Mutating a nanobody against beta-lactamase inhibitor (BLIP)

The target is beta-lactamase inhibitor (BLIP) from Pseudomonadota: MKRIATVLLLASLLGACSKVDLKHYDQLKIGMSQDEVTALLGKADQCDDLLGTRQCSWGKEGRNIKVQFLAGKAVLFSAAGLE

The starting nanobody, numbered sequentially along its chain, is: EVQLLESGGGEVQPGGSLRLSCAASGFIIINLYLSWYRQAPGKQREWVSTIFGERLTFYAESVKGRFTISRDNAKNTLYLQMSSLRAEDTAVYYCAKIYFLKNGSDMSAHFYWGQGTLVTVKP

Folding the sequences together gives this model.
Amino acid sequence: MKRIATVLLLASLLGACSKVDLKHYDQLKIGMSQDEVTALLGKADQCDDLLGTRQCSWGKEGRNIKVQFLAGKAVLFSAAGLE
Amino acid sequence: EVQLLESGGGEVQPGGSLRLSCAASGFIIINLYLSWYRQAPGKQREWVSTIFGERLTFYAESVKGRFTISRDNAKNTLYLQMSSLRAEDTAVYYCAKIYFLKNGSDMSAHFYWGQGTLVTVKP
Repeated sequence: MKRIATVLLLASLLGACSKVDLKHYDQLKIGMSQDEVTALLGKADQCDDLLGTRQCSWGKEGRNIKVQFLAGKAVLFSAAGLE
Repeated sequence: EVQLLESGGGEVQPGGSLRLSCAASGFIIINLYLSWYRQAPGKQREWVSTIFGERLTFYAESVKGRFTISRDNAKNTLYLQMSSLRAEDTAVYYCAKIYFLKNGSDMSAHFYWGQGTLVTVKP
């Protein structure tokens, strides 16, 4: 009982960590809110703001997803190195 | 050759209304991100509203419910209908074309500005 519960808890935590792949990238749509993108991809690793625009990224150089927001809505997105 | 020319600014009493126009030339406004920004004296330029296509409109929280962005494709003109104006709405209002570029995995936003039109709301 305790070993099964511990394994399920660890697997749940580990399973929530990696969403930088083509399966998740292909679900991005123009017009998604930042909250909707966060629900899909998790918390962004970095965001930069400029004049009502925001660009957020997930992942690392060579394997990442980037989403461009205007007024809190996705207007463009890109990927590098996804499988 | 690309130009954005704002008009319709002026002085108005609190609670009043104005309609700003932005005449575009050298490009067709259809299928572009077109925006209004404003800049009060001594402050940074701030985003007010954006329209994309026929149905996607967005507003800063400070103007939501008071300002309406629209376009007339036949006249190649963007509008901002302002109502319930307040002293804090006093600013130079700028029309902008926002151009998003994608080069490989890199994305950037580029802004093309009009010359501005002054809106003054009396205290």

All structures and binding effects described here are computed predictions, not experimental measurements.

1. The first variant carries L101T in CDR3, where the leucine only grazes target L76. It is predicted to perform on par with the starting design, which remains the incumbent. Threonine grazes the same residue, and the loss of packing by binder K102 on target L76 and binder W113 on target L51 has no evident cost.

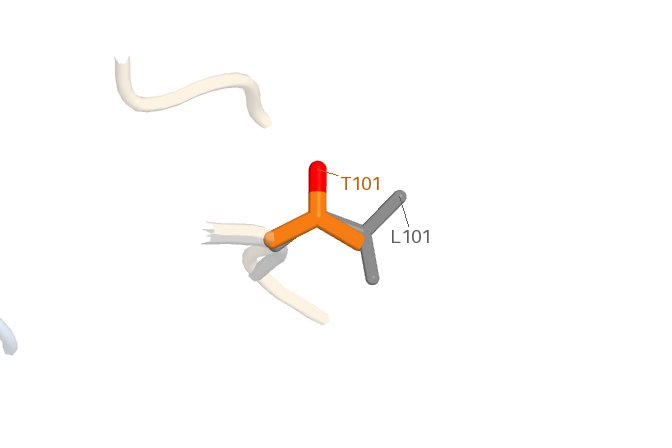
L101T, with no target residue near enough to draw; close-ups show the old side chain in gray, the new one in orange and target residues in blue. Each close-up shows one of several predicted models, with close polar atoms joined by dashes; some don't hold up in repeat predictions, and the text doesn't count them.

2. M107T replaces a CDR3 methionine that lies against target Q55, K66, V67, Q68, L76, F77 and S78, with a backbone hydrogen bond to Q55. The model estimates that binding is greatly diminished. No reliable pose emerges, but a short, polar, beta-branched side chain probably cannot fill this site.

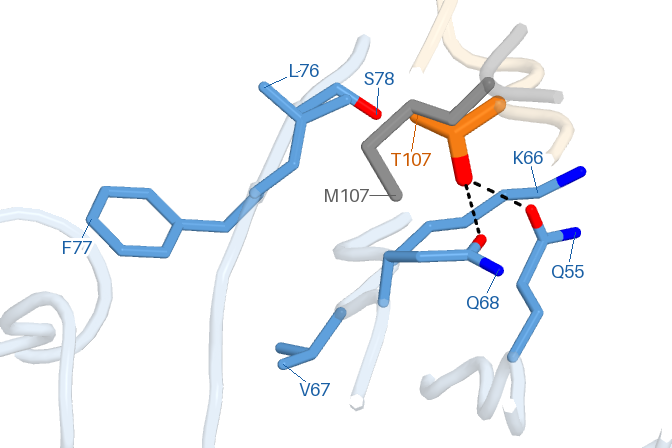
M107T among target Q55, K66, V67, Q68 and L76 to S78.

3. Y33L changes a CDR1 tyrosine that rests on target L70 and V75. The predicted effect on affinity is severely detrimental. The binder cannot be placed with confidence; since leucine is also hydrophobic, the ring's reach or flat shape may be what matters.

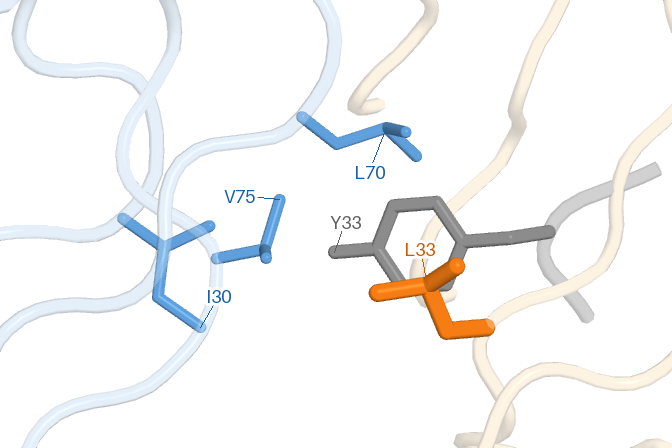
Y33L beside target I30, L70 and V75.

4. I98Y alters a CDR3 isoleucine in contact with target L70. The change sharply decreases predicted affinity. There is no dependable pose to inspect, though tyrosine may be too bulky for a patch shared with binder Y33, T50 and F100.

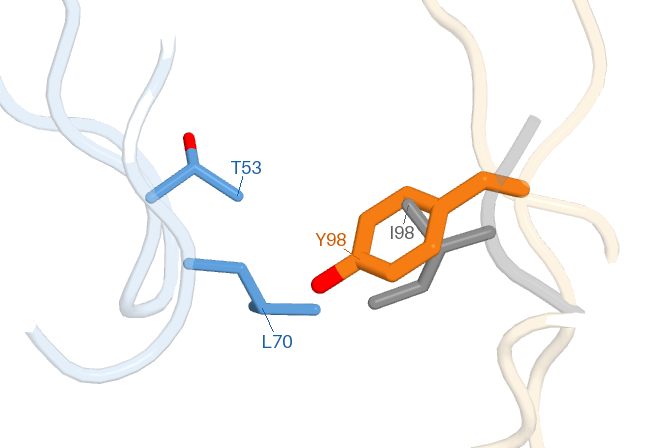
I98Y, overlaid on the incumbent's pose, with target T53 and L70.

5. F58Y adds a hydroxyl to a CDR2 ring that touches target A71 and K73. This variant is predicted to match the incumbent and is not kept. Tyrosine retains only the K73 contact, suggesting that this ring's packing against A71 contributes little.

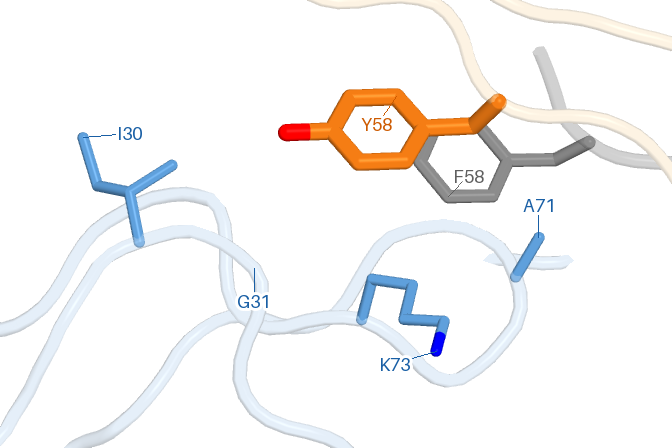
F58Y near target I30, G31, A71 and K73.

6. K102V replaces a CDR3 lysine that lies along target L76 and S78 and hydrogen-bonds to the backbone of F77. The model estimates weaker binding. Valine reaches only L76, and its side chain cannot donate a hydrogen bond. A new bond from the backbone of binder S105 to target K66 apparently does not compensate.

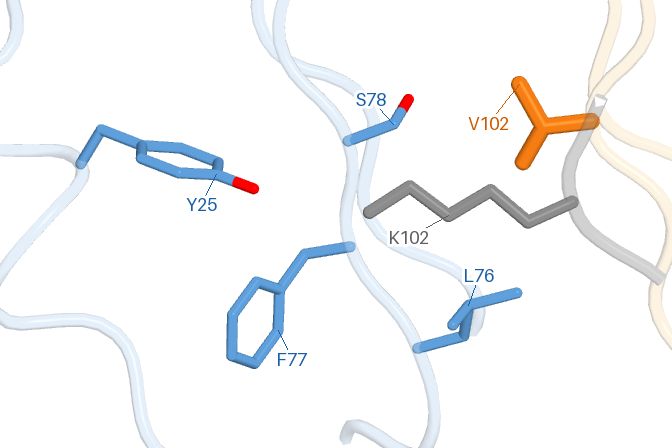
K102V with target Y25, L76, F77 and S78.

7. M107F puts a ring where methionine nestles between the target strands bearing K66 and F77. The expected effect on affinity is detrimental. Phenylalanine keeps most contacts but misses target V67, while binder K102 loses its hold on target L76 and F77. The rigid ring probably seats poorly and disturbs the loop.

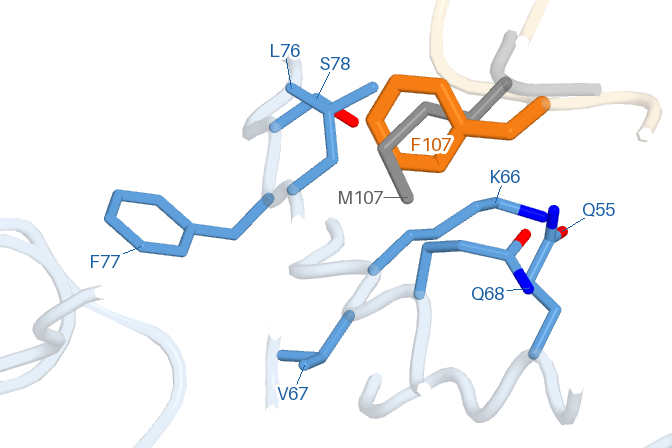
M107F among target Q55, K66, V67, Q68 and L76 to S78.

8. M107L puts leucine in place of the same methionine, between the same strands. The change increases predicted affinity, and this variant becomes the incumbent. Leucine gives up packing against target Q55 but keeps the backbone bond and the other contacts, and binder S105 now meets target A80. A compact aliphatic side chain may fill the site with less flexibility to lose on binding.

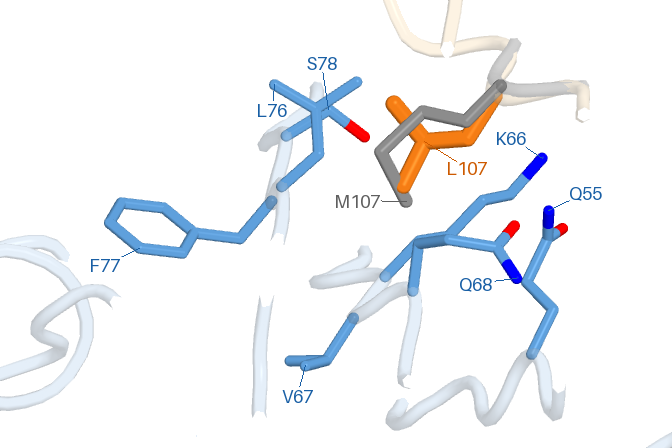
M107L among target Q55, K66, V67, Q68 and L76 to S78.

9. L101I, L107F and S108T come together in CDR3. L107 occupies the site just described, while L101 and S108 brush target L76 and Q55, respectively. The variant is predicted to perform far worse than the incumbent. F107 lacks leucine's packing on target K66 and V67, I101 and T108 make no lasting contact, and binder K102 again lets go of target L76 and F77. This echoes variant 7, although the ring cannot be assigned all the blame.

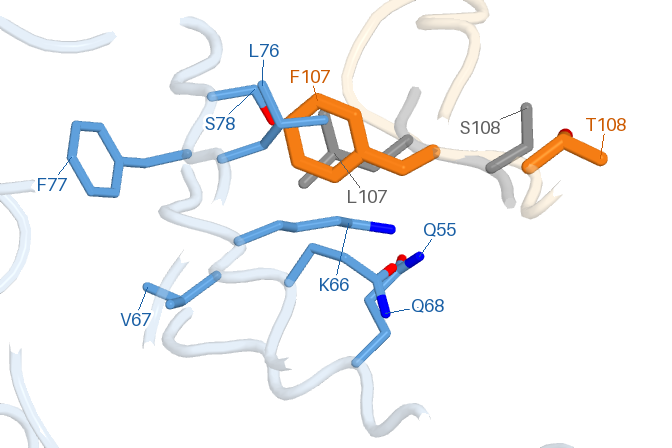
L107F and S108T with target Q55, K66 to Q68 and L76 to S78.

10. Y33G, K102R and G104L alter the ring on target L70 and V75, the lysine bonded to target F77, and a glycine that skims target S78. The model estimates a steep fall in binding. No trustworthy pose results. Losing the ring is a plausible cause given variant 3, but the three effects cannot be separated.

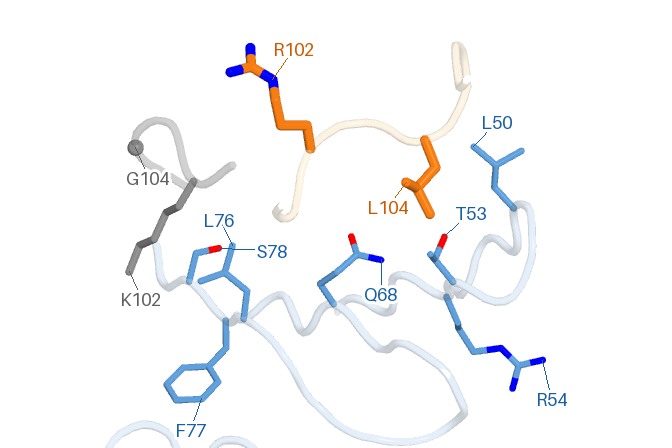
K102R and G104L, overlaid on the incumbent's pose, with target residues including Q68, L76, F77 and S78.

11. L56D in CDR2 joins A109V and H110E in CDR3, all at positions without steady target contact. The predicted effect on affinity is beneficial, and all three mutations pass into the new incumbent. V109 lightly touches target T53, while D56 and E110 make no persistent contact, so the contacts do not explain the gain.

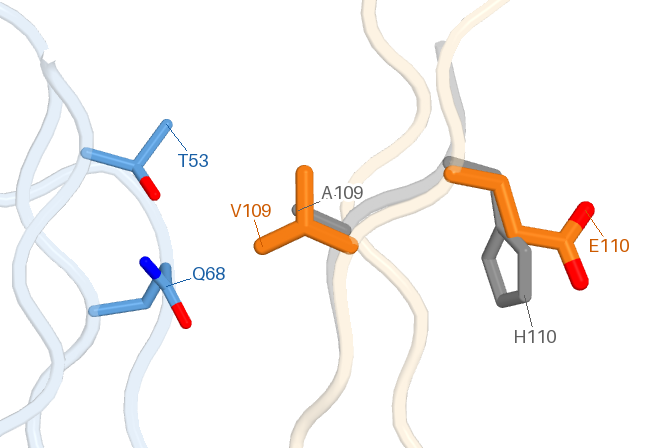
A109V and H110E near target T53 and Q68.

12. Y33A, F100Y and S105Y change three interface residues. Y33 and F100 share target L70 and V75, F100 also meets target T53 and Q68, and S105 touches target A80 and bonds through its backbone to target S78. Together the changes greatly decrease predicted affinity. The pose is uncertain; removal of the Y33 ring is again a suspect, though either new tyrosine could contribute.

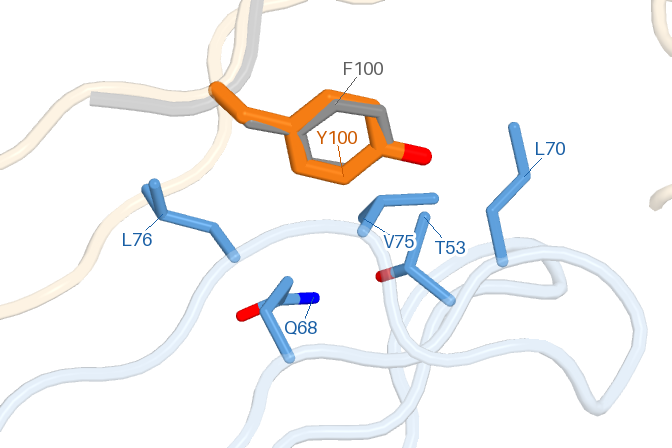
F100Y with target T53, Q68, L70, V75 and L76.

13. S105L, L107Y and F111L replace the serine by target S78 and A80, the leucine between the strands, and a ring lying on target L50 and L51. This variant is expected to perform much worse than the incumbent. The model finds no convincing pose. Tyrosine may fit position 107 poorly, as phenylalanine seems to, but it is not tested alone.

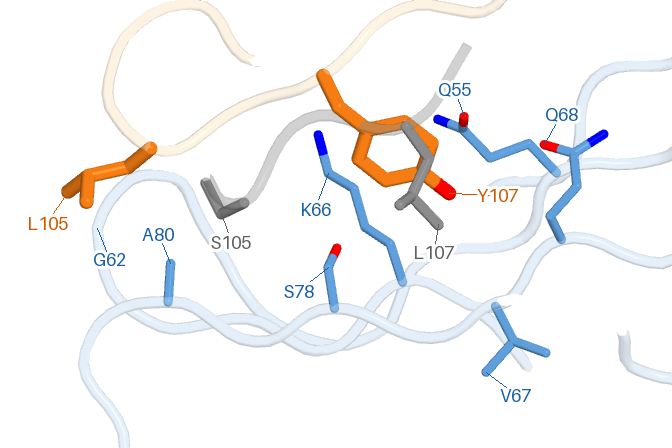
L107Y and S105L with target residues including Q55, K66, V67, S78 and A80.

14. L107D introduces a charge where leucine contacts target K66, V67, L76, F77 and S78. The model estimates that binding is much diminished. Aspartate contacts only K66, forming a salt bridge, and the hydrogen bonds from binder positions 102, 105 and 107 to target F77, S78 and Q55 disappear. One ion pair seems a poor exchange for nonpolar packing that holds the loop in place.

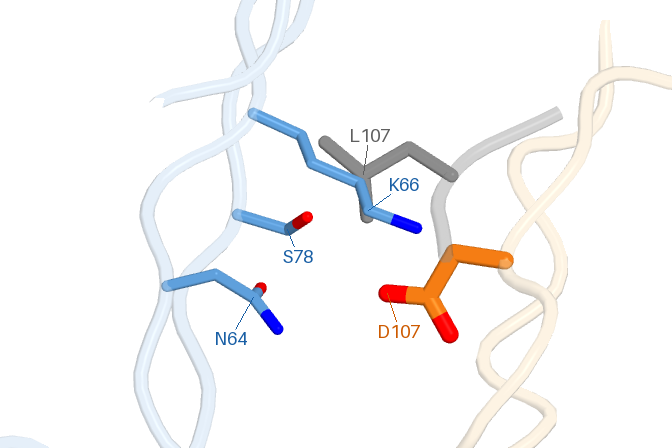
L107D, with the incumbent overlaid on the variant's pose, beside target N64, K66 and S78.

15. F52Y modifies a CDR2 phenylalanine that has no stable contact with the target. Essentially no effect on affinity is expected, and the incumbent stays. Tyrosine makes no stable contact either, which probably explains why the hydroxyl is tolerated.

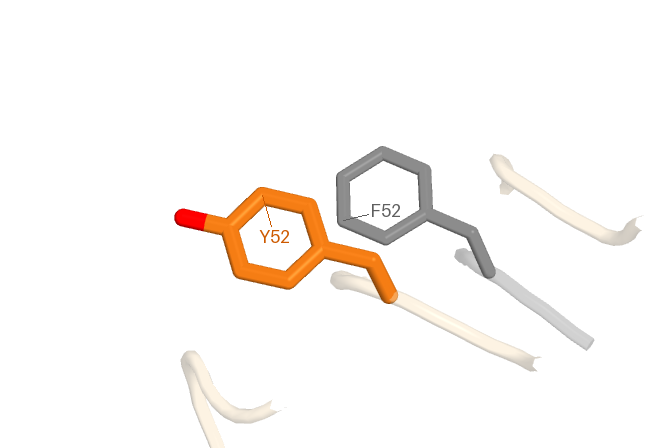
F52Y, with no target residue near enough to draw.

16. S105E, D106Q and L107R rewrite the CDR3 stretch that hydrogen-bonds to target S78 and Q55 and, through D106, forms a salt bridge with target K66. The changes strongly decrease predicted affinity. E105 finds hydrogen bonds to target N64 and K66, and R107 finds one to target S78. However, the salt bridge is gone, position 107 leaves target V67, L76 and F77, and binder K102 loses its bond to F77. The new polar contacts apparently cannot replace these.

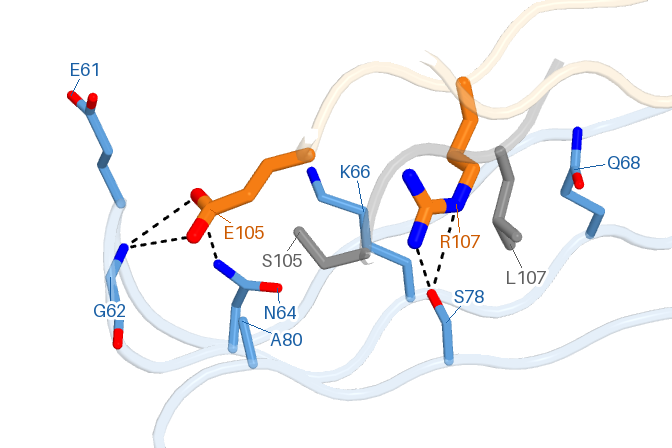
L107R and S105E with target residues including N64, K66, Q68, S78 and A80.

17. S108T, now alone, adds a methyl group to a serine at the fringe of target Q55. The variant is predicted to perform about as well as the incumbent and is not carried forward. Threonine makes the same glancing contact, suggesting that this mutation is not the main problem in variant 9.

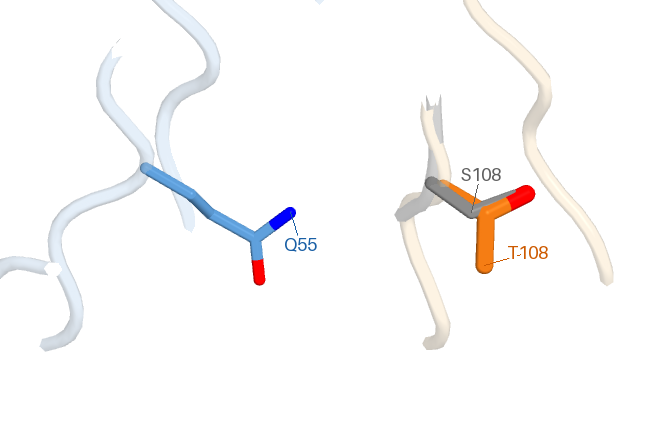
S108T beside target Q55.

18. F100Y, G104A and S108G alter the ring covering target T53, Q68, L70 and V75, plus two residues that graze target S78 and Q55. The model estimates a large loss of binding. Without a reliable pose the cause is open: a buried hydroxyl could be costly, and moving a glycine could reshape the loop.

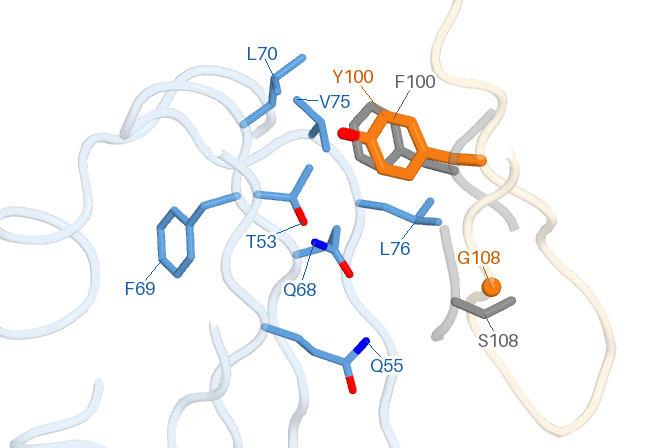
F100Y and S108G, overlaid on the incumbent's pose, with target residues including T53, Q55, Q68, L70 and V75.

19. F58A removes the CDR2 ring that lies against target A71 and K73. The predicted effect on affinity is beneficial, making this variant the incumbent. Alanine scarcely reaches A71, but binder F52 now settles against target L70, A71 and K73. The smaller residue probably makes room for its neighbor's ring, which the tyrosine of variant 5 would not do.

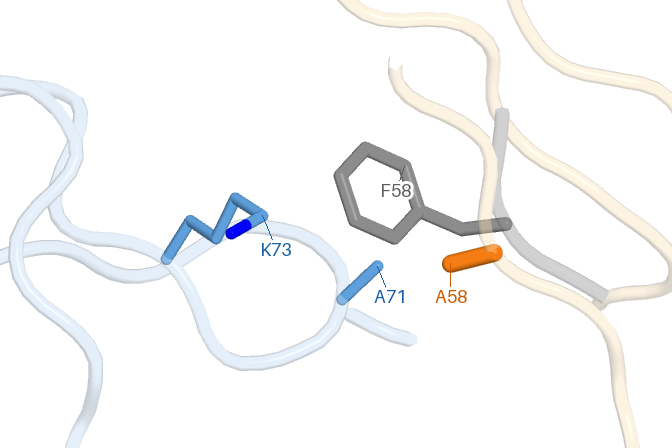
F58A beside target A71 and K73.

The best design is variant 19, which carries L56D, F58A, M107L, A109V and H110E. It is predicted to bind far better than the starting nanobody, and its interface is modelled with confidence.

Its sequence is: EVQLLESGGGEVQPGGSLRLSCAASGFIIINLYLSWYRQAPGKQREWVSTIFGERDTAYAESVKGRFTISRDNAKNTLYLQMSSLRAEDTAVYYCAKIYFLKNGSDLSVEFYWGQGTLVTVKP

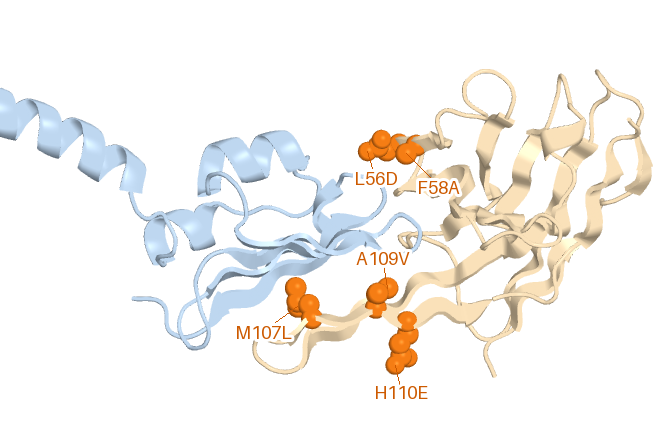
The final complex, with the target pale blue, the binder pale orange and the side chains that differ from the start as orange spheres.

The predictions favor a binder that covers the target's strands with well-fitted nonpolar side chains. Binder position 107 is the clearest case: leucine does best, methionine next and phenylalanine worse, while threonine and aspartate are far worse. Around target L70 and V75, the favored set is binder Y33, T50, I98 and F100, joined by F52 when position 58 is small. Binder Y37, F111 and W113 gather around target L51, and binder W47 covers target G52 and A71.

Polar contacts frame this packing. Binder K102 reaches the backbone of target F77, and the backbones of binder S105 and L107 bond to target S78 and Q55. In the final model, binder D106 and D56 pair with target K66 and K73, although neither salt bridge is tested alone.

The predictions argue against removing the ring at binder position 33, adding one at 98, shortening K102 to valine, or placing a polar, charged or aromatic residue at 107. Peripheral mutations such as L101T and S108T are tolerated but bring no predicted gain.